Designing a minibinder against FosB

The target is the metallothiol transferase FosB from Staphylococcus epidermidis: MIKGINHITYSVSNIAKSIEFYRDILGADILVEGETSAYFNLGGIWLALNEEKNIPRSEIKYSYTHIAFTISDNDFEDWYIWLKENEVNILEGRDRDIRDKKSIYFTDLDGHKLELHTGSLEDRLSYYKEAKPHMNFYI

The starting design is a 69-residue minibinder: MFIRTIPVRVNGRLRFARVFYRSDDRAEFEEIMRQISELGGEAALAALQRLAAERPPDSKSASIEVELN

Here is the predicted structure of the unmutated complex.
Amino acid sequence: MIKGINHITYSVSNIAKSIEFYRDILGADILVEGETSAYFNLGGIWLALNEEKNIPRSEIKYSYTHIAFTISDNDFEDWYIWLKENEVNILEGRDRDIRDKKSIYFTDLDGHKLELHTGSLEDRLSYYKEAKPHMNFYI
Amino acid sequence: MFIRTIPVRVNGRLRFARVFYRSDDRAEFEEIMRQISELGGEAALAALQRLAAERPPDSKSASIEVELN
């Protein structure tokens, strides 16, 4: 039986700058630091960074693929201001109903897409069961 | 040395306090961080600053330094 996410690994172009991003902007706790790698605790998830300086990275922008982390609704505006103050690349979000809850989409230095989200799966299902009856629901 | 980042508030704004705990006692560190996290917000920062004042860097026992982003 799969019991959960063990870790996430990101390939980064500059380990020192990526450590600054995850540690100082996202508030991740550094656990291990090497010359070309680092381990963090970010929101209870093991995040690993591995430096790869000279690989193509342009294709990442063509994908919606991302990781979403939970923040409280009360912290949403403060997180938005904080990310703006630190010149984080904030992406334009999708059209949203108030029942979609709130999200901030952004990237790290290498274009990995990240999301801070205030809602839960339960919030989304309650909304979709009412607003999107054409979908198939198995929960 | 142990390091922990704690979300705090300064004048109602989110900031991060990075805590440097100079000791080998991980159990003590984890308990202190748990207590601080339960306070949250402005109270968490005030408690960290008080602990840092009580345990300065030149202490012979466990010392605490706090850095704001």
């Amino acid at each position: 039986m799969i019991k959960g996410i063990n870790h996430i690994t990101y390939s980064v172009s500059n380990i020192a700058k990526s450590i600054e991003f995850y540690r100082d902007i996202l508030g991740a706790d550094i656990l291990v630091e090497g010359e070309t790698s680092a381990y963090f605790n970010l929101g209870g998830i093991w995040l690993a960074l591995n430096e790869e300086k000279n690989i193509p990275r342009s294709e990442i922008k063509y994908s919606y693929t991302h990781i979403a982390f939970t923040i409280s609704d009360n912290d949403f505006e403060d997180w938005y201001i904080w990310l703006k103050e630190n010149e984080v690349n904030i992406l334009e979000g999708r059209d949203r109903d108030i029942r979609d809850k709130k999200s901030i989409y952004f990237t790290d230095l290498d274009g990995h897409k990240l999301e801070l989200h205030t809602g839960s799966l339960e919030d989304r299902l309650s909304y979709y069961k009412e607003a999107k009856p054409h979908m198939n629901f198995y929960i | 040395m142990f390091i922990r980042t704690i979300p705090v508030r300064v004048n109602g704004r989110l900031r991060f306090a990075r805590v440097f705990y100079r000791s080998d006692d991980r159990a003590e560190f984890e308990e202190i961080m748990r207590q601080i996290s339960e306070l949250g917000g402005e109270a968490a920062l005030a408690a960290l600053q008080r602990l840092a004042a009580e345990r300065p860097p030149d202490s012979k026992s466990a010392s605490i330094e706090v850095e704001l982003n």

All structures and outcomes here are computed predictions, and none has been tested by experiment.

Problem. The starting design has no reliable placement on FosB, so its residues have no known partners. What happens with the binder swaps T5S in the first strand and L39A in the first helix?

Solution. The pair is predicted to be neutral, and the start is retained. Both swaps trim nonpolar bulk, and the binder remains unplaced.

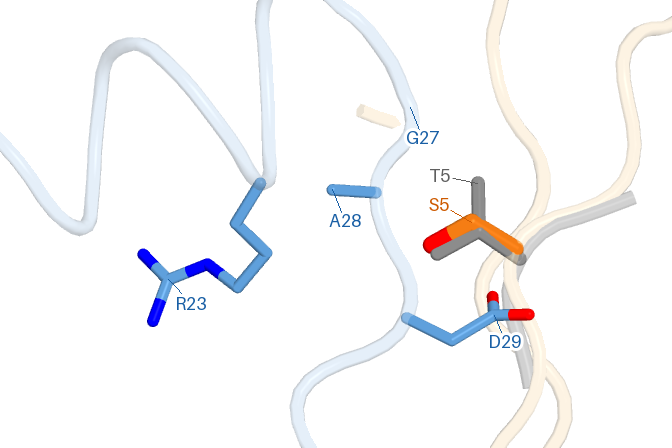
T5S near target R23, G27, A28 and D29, with the old side chain gray, the new one orange and target residues blue. In every panel, a dashed line is a polar contact in that particular model; only those that persist from model to model count as bonds in the text.

Problem. Again with no contacts to go on, what do I32L in the first helix and P57A in a loop do?

Solution. The prediction is just as poor, and neither is kept. Reshaping a hydrophobic side chain and removing a rigid proline produce no defined interface.

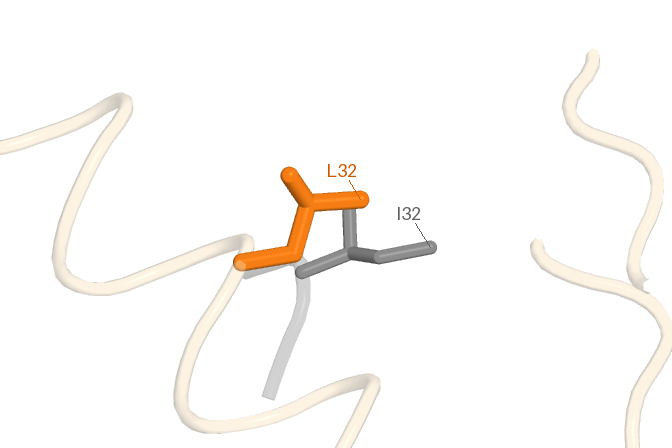
I32L, with no target residue close enough to draw.

Problem. This step combines R9K in the first strand, G12I in the following loop and R13F in the second strand, none with an established partner. How does a more hydrophobic hairpin fare?

Solution. It makes no predicted difference and is dropped. Added hydrophobic surface here is evidently not enough to locate a site.

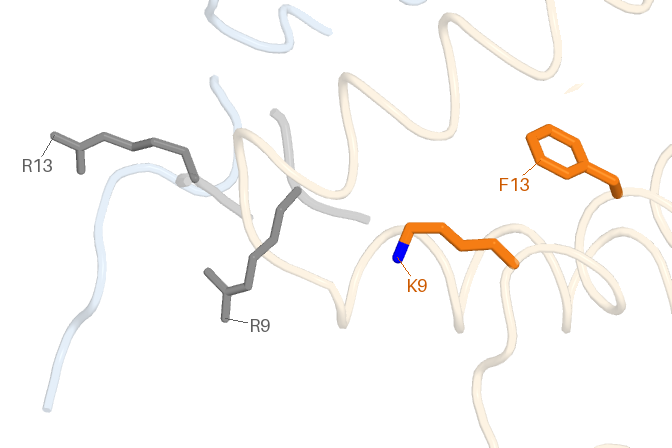
R9K and R13F, with no target residue in drawing range.

Problem. P56A and P57A remove adjacent loop prolines, while V66I enlarges a third-strand residue. Their original contacts are likewise unknown. What follows?

Solution. The predicted effect is neutral. The binder still has no dependable position, and the start remains the best design so far.

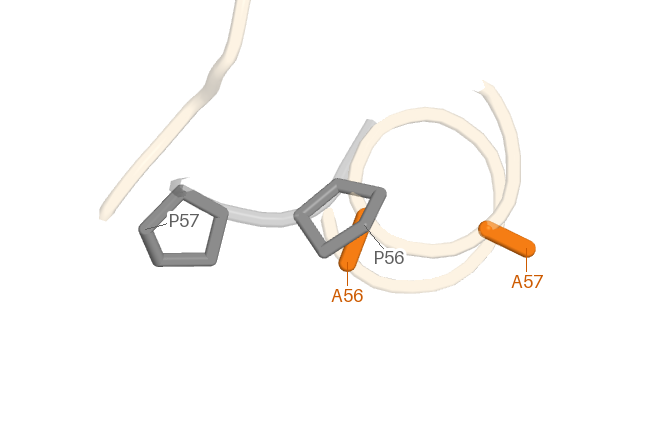
P56A and P57A, shown without target neighbors.

Problem. Now take F2L and R4K in the first strand with S37R in the first helix, still on the unplaced binder. What is the effect?

Solution. The step is predicted to be advantageous and gives the new best design so far. The binder now sits at a defined site, where R37 forms a salt bridge with target D29 and K4 grazes the same aspartate. L2 makes no lasting contact. Arginine offers reach and positive charge that serine lacks, a plausible reason for the gain, though the three swaps are not tested separately.

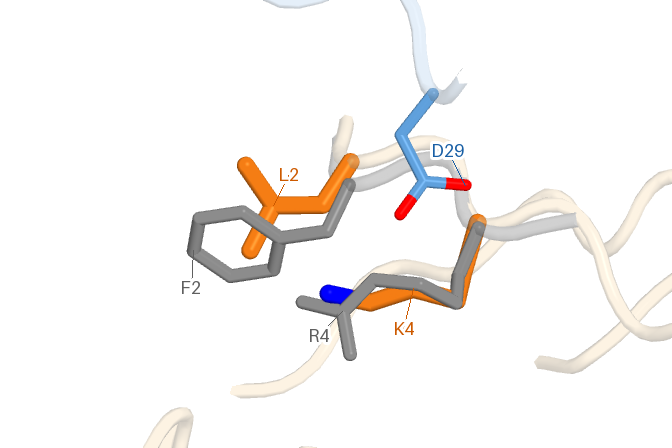
R4K and F2L, with target D29.

Problem. Binder I32 in the first helix and I64 in the third strand have no stable contact with FosB. How do I32Q and I64M play out?

Solution. They are predicted to destabilize the complex and are discarded. Neither new residue engages the target, but binder F16 loses its packing against target L26. The effect may be indirect, through a shift in how the binder sits.

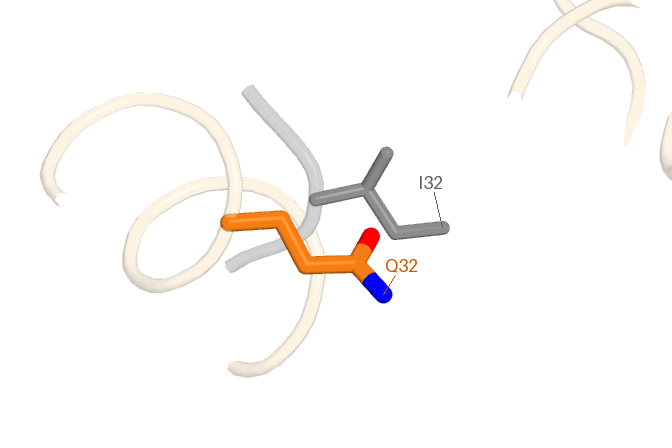
I32Q, with no target residue nearby.

Problem. Binder R18, in the second strand, forms a salt bridge with target D24 but also lies against the positively charged target R23. Y21 in that strand and E67 in the third have no steady partners. What comes of R18T, Y21F and E67K?

Solution. Together they are predicted to stabilize the complex, and all carry forward. T18 only brushes R23 and D24, F21 stays out of contact, and binder L14 gains packing against target D78. Relief of the repulsion between arginines may help. Yet K67 brings its own positive charge near R23, and the salt bridges from both R18 and R37 are lost, so the contacts explain the gain only partly.

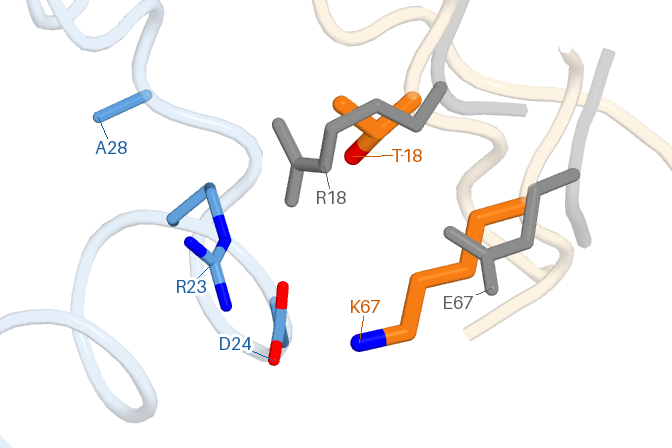
R18T and E67K, with target R23, D24 and A28.

Problem. Binder T18 skims target R23 and D24, R37 lightly touches target D29, and the terminal N69 rests against target D24. Where do T18Y, R37N and N69L lead?

Solution. The combination is predicted to be severely damaging and is rejected. The binder no longer has a reliable placement. Tyrosine may crowd the site, asparagine gives up the charge facing D29, and leucine is a poor partner for an aspartate, but their shares cannot be separated.

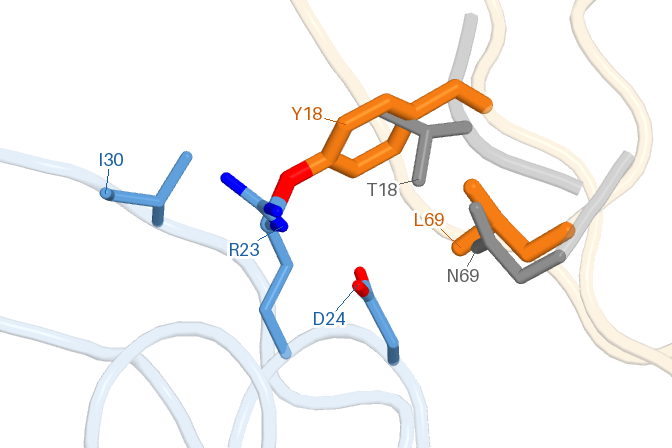
T18Y and N69L, with target R23, D24 and I30.

Problem. Binder T5 lies against target G27 and makes a backbone hydrogen bond to D29. F16, in the second strand, nestles against target G27, W79 and W82, while L51 in the second helix has no steady partner. What about T5I, F16Y and L51V?

Solution. These swaps are predicted to destabilize the complex greatly, and none is kept. No dependable interface remains. Tyrosine's hydroxyl may be costly to bury beside the tryptophans, although losing threonine's hydroxyl or shortening L51 could also matter.

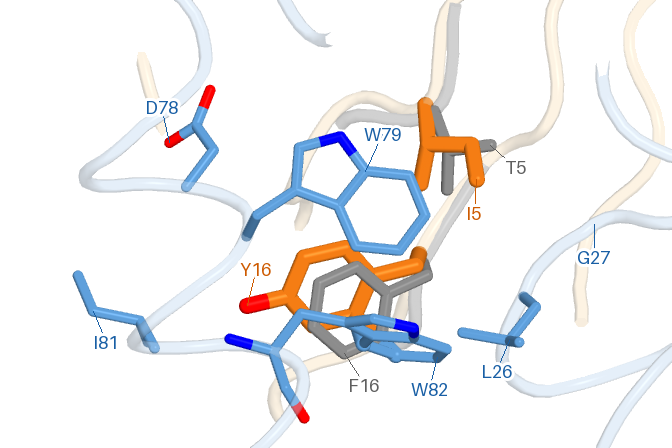
F16Y and T5I, with target residues including G27, W79 and W82.

Problem. In the second strand, binder L14 packs against target D78, W79 and W82, sharing the tryptophans with F16. How does the complex respond to L14E and F16Y?

Solution. Heavy damage is predicted, so the pair is set aside. The binder loses its defined position. Glutamate would put a negative charge beside D78 and strip nonpolar cover from the tryptophans, and F16Y may add its own cost.

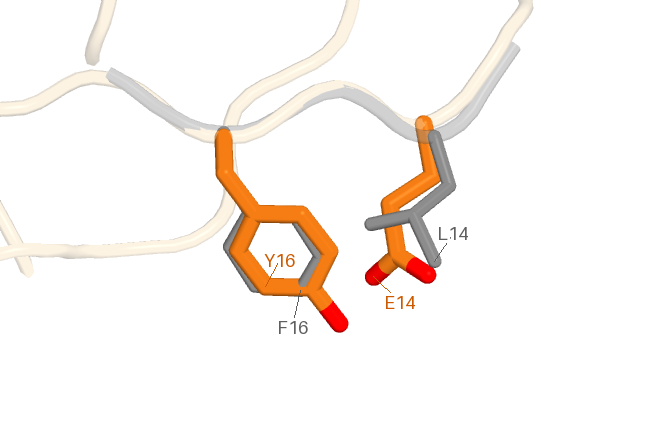
F16Y and L14E, shown in close-up.

Problem. Neither I32 in the binder's first helix nor A46 in its second holds a contact with FosB. What results from I32Q with A46E?

Solution. This pair is predicted to be advantageous and joins the best design so far. Both new residues stay off the target, but binder T5 gains a hydrogen bond to the backbone of target A28, and R37 regains its salt bridge with D29. A subtle repositioning is possible. Since I32Q also appears in an unfavorable step, its own contribution is unclear.

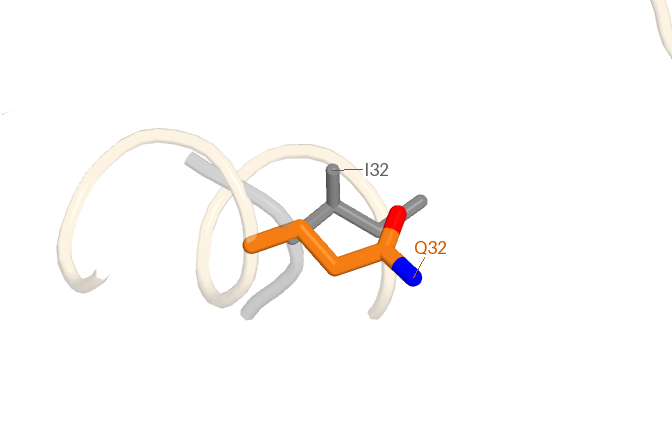
I32Q, with no target residue within drawing distance.

Problem. Binder F16 still contacts target G27, W79 and W82. What does F16N do alone?

Solution. It is predicted to be highly damaging, and phenylalanine stays. With asparagine, the binder cannot be placed reliably. This single swap isolates the importance of position 16: a small polar amide probably cannot replace a broad ring lying against tryptophans and the exposed backbone of a glycine.

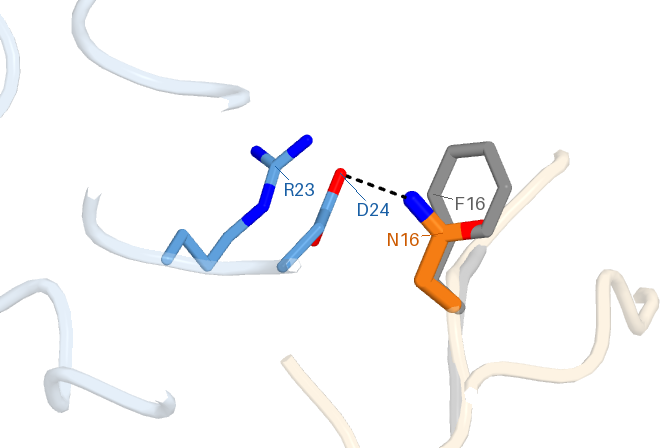
F16N, with target R23 and D24.

Problem. With F16 on that same patch, binder T18 grazes target R23 and D24, and R37 pairs with target D29. How do F16T, T18E and R37E turn out?

Solution. Strong destabilization is predicted, and the swaps are dropped. The interface is no longer defined. Losing the ring could be enough, given F16N, and the glutamates may also be repelled by D24 and D29.

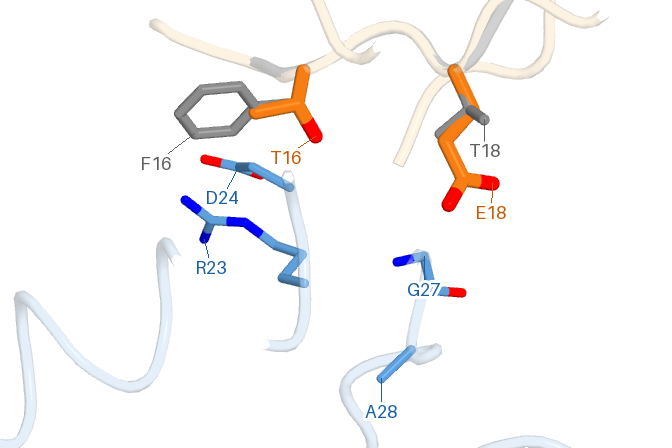
F16T and T18E, with target R23, D24, G27 and A28.

Problem. Binder S23 sits in a loop without a lasting target contact. What is the effect of S23G?

Solution. The swap is predicted to be slightly advantageous and is carried forward. G23 has no steady partner either, so contacts do not explain the result. Glycine may simply let the loop turn more easily.

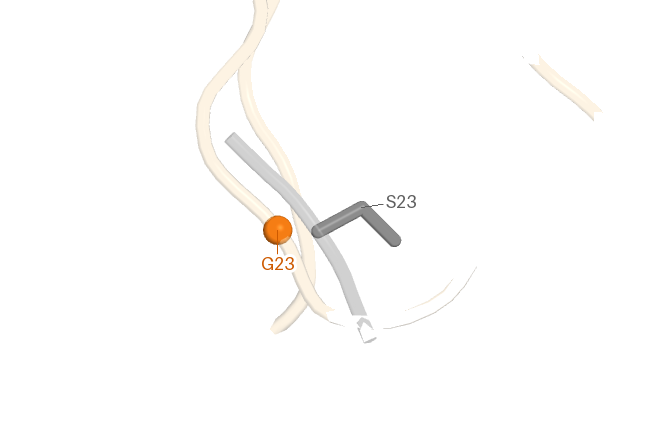
S23G, with no target residue close by.

Problem. Binder K4 brushes target D29, R9 forms salt bridges with target D75 and D78, and G12 just reaches D78. What do K4Y, R9H and G12A bring?

Solution. The step is predicted to destabilize the complex and is not adopted. Y4 packs against D29, H9 packs against and hydrogen-bonds to D78, and A12 still only grazes D78. Binder R13 gains packing with target I81, while N69 loses its contact with D24. The new contacts probably fail to repay the lost salt bridges, since histidine is shorter than arginine and mostly uncharged, though R9H is not tested alone.

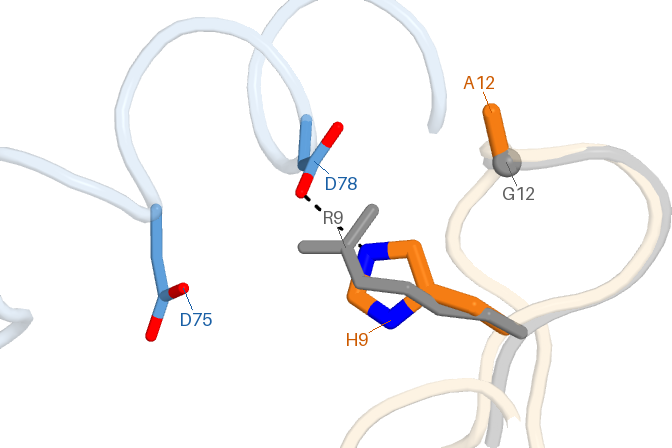
R9H and G12A, with target D75 and D78.

Problem. Binder R13 forms a salt bridge with target E85, F16 covers target G27, W79 and W82, and N69 rests on target D24. What happens with R13E, F16Y and N69S?

Solution. The predicted damage is large, and the best design so far stands. The binder has no trustworthy placement. Glutamate would face a like charge at E85, and serine may fall short of D24. Every step containing F16Y fares very badly, which casts suspicion on the hydroxyl, but other swaps always accompany it.

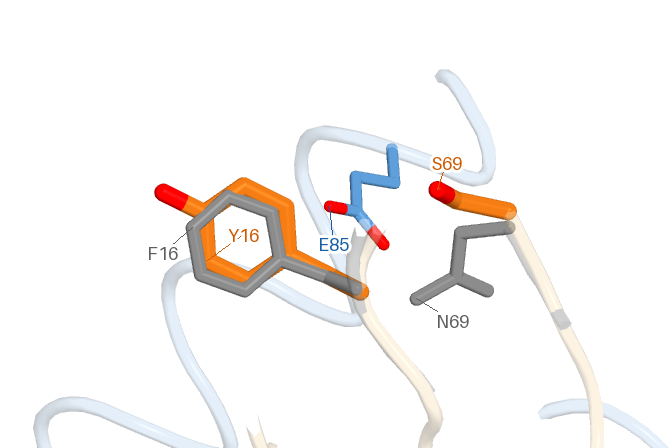
F16Y and N69S, with target E85.

The best design overall carries F2L, R4K, R18T, Y21F, S23G, I32Q, S37R, A46E and E67K. Its predicted complex is far more favorable than that of the start, although confidence in the interface is only moderate.

Its sequence is: MLIKTIPVRVNGRLRFATVFFRGDDRAEFEEQMRQIRELGGEAALEALQRLAAERPPDSKSASIEVKLN

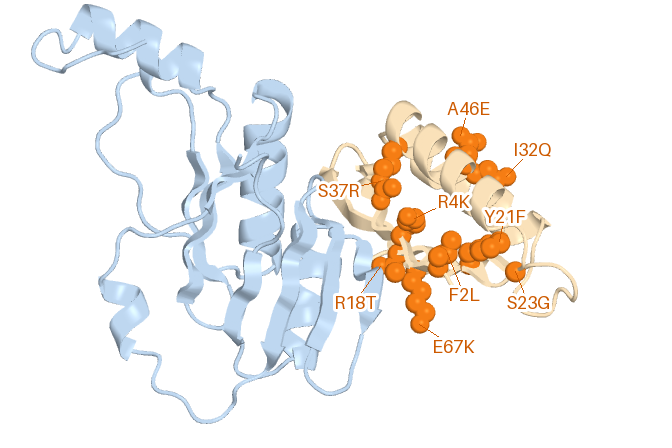
The whole final complex, with the target pale blue, the binder pale orange and side chains that differ from the start as orange spheres.

What, then, does FosB want from a binder? The predictions favor nonpolar cover for target G27, W79 and W82, supplied by binder F16 and L14, with R15 also leaning on W82. The evidence is most direct for phenylalanine at position 16. Around this patch they favor long, positive side chains facing the target's acids: R9 with D75 and D78, R13 with E85, and R37 with D29. The binder's small polar T5 hydrogen-bonds along target A28 and D29, its hydrophobic I3 meets I30, and its polar N69 meets D24.

The predictions argue against a small polar residue at binder position 16. With less certainty, because the swaps come in groups, they also disfavor tyrosine there, negative charge at 13, 14 or 37, loss of the positive charge at 9, and bulk at 18, where a modest threonine sits beside target R23 and D24.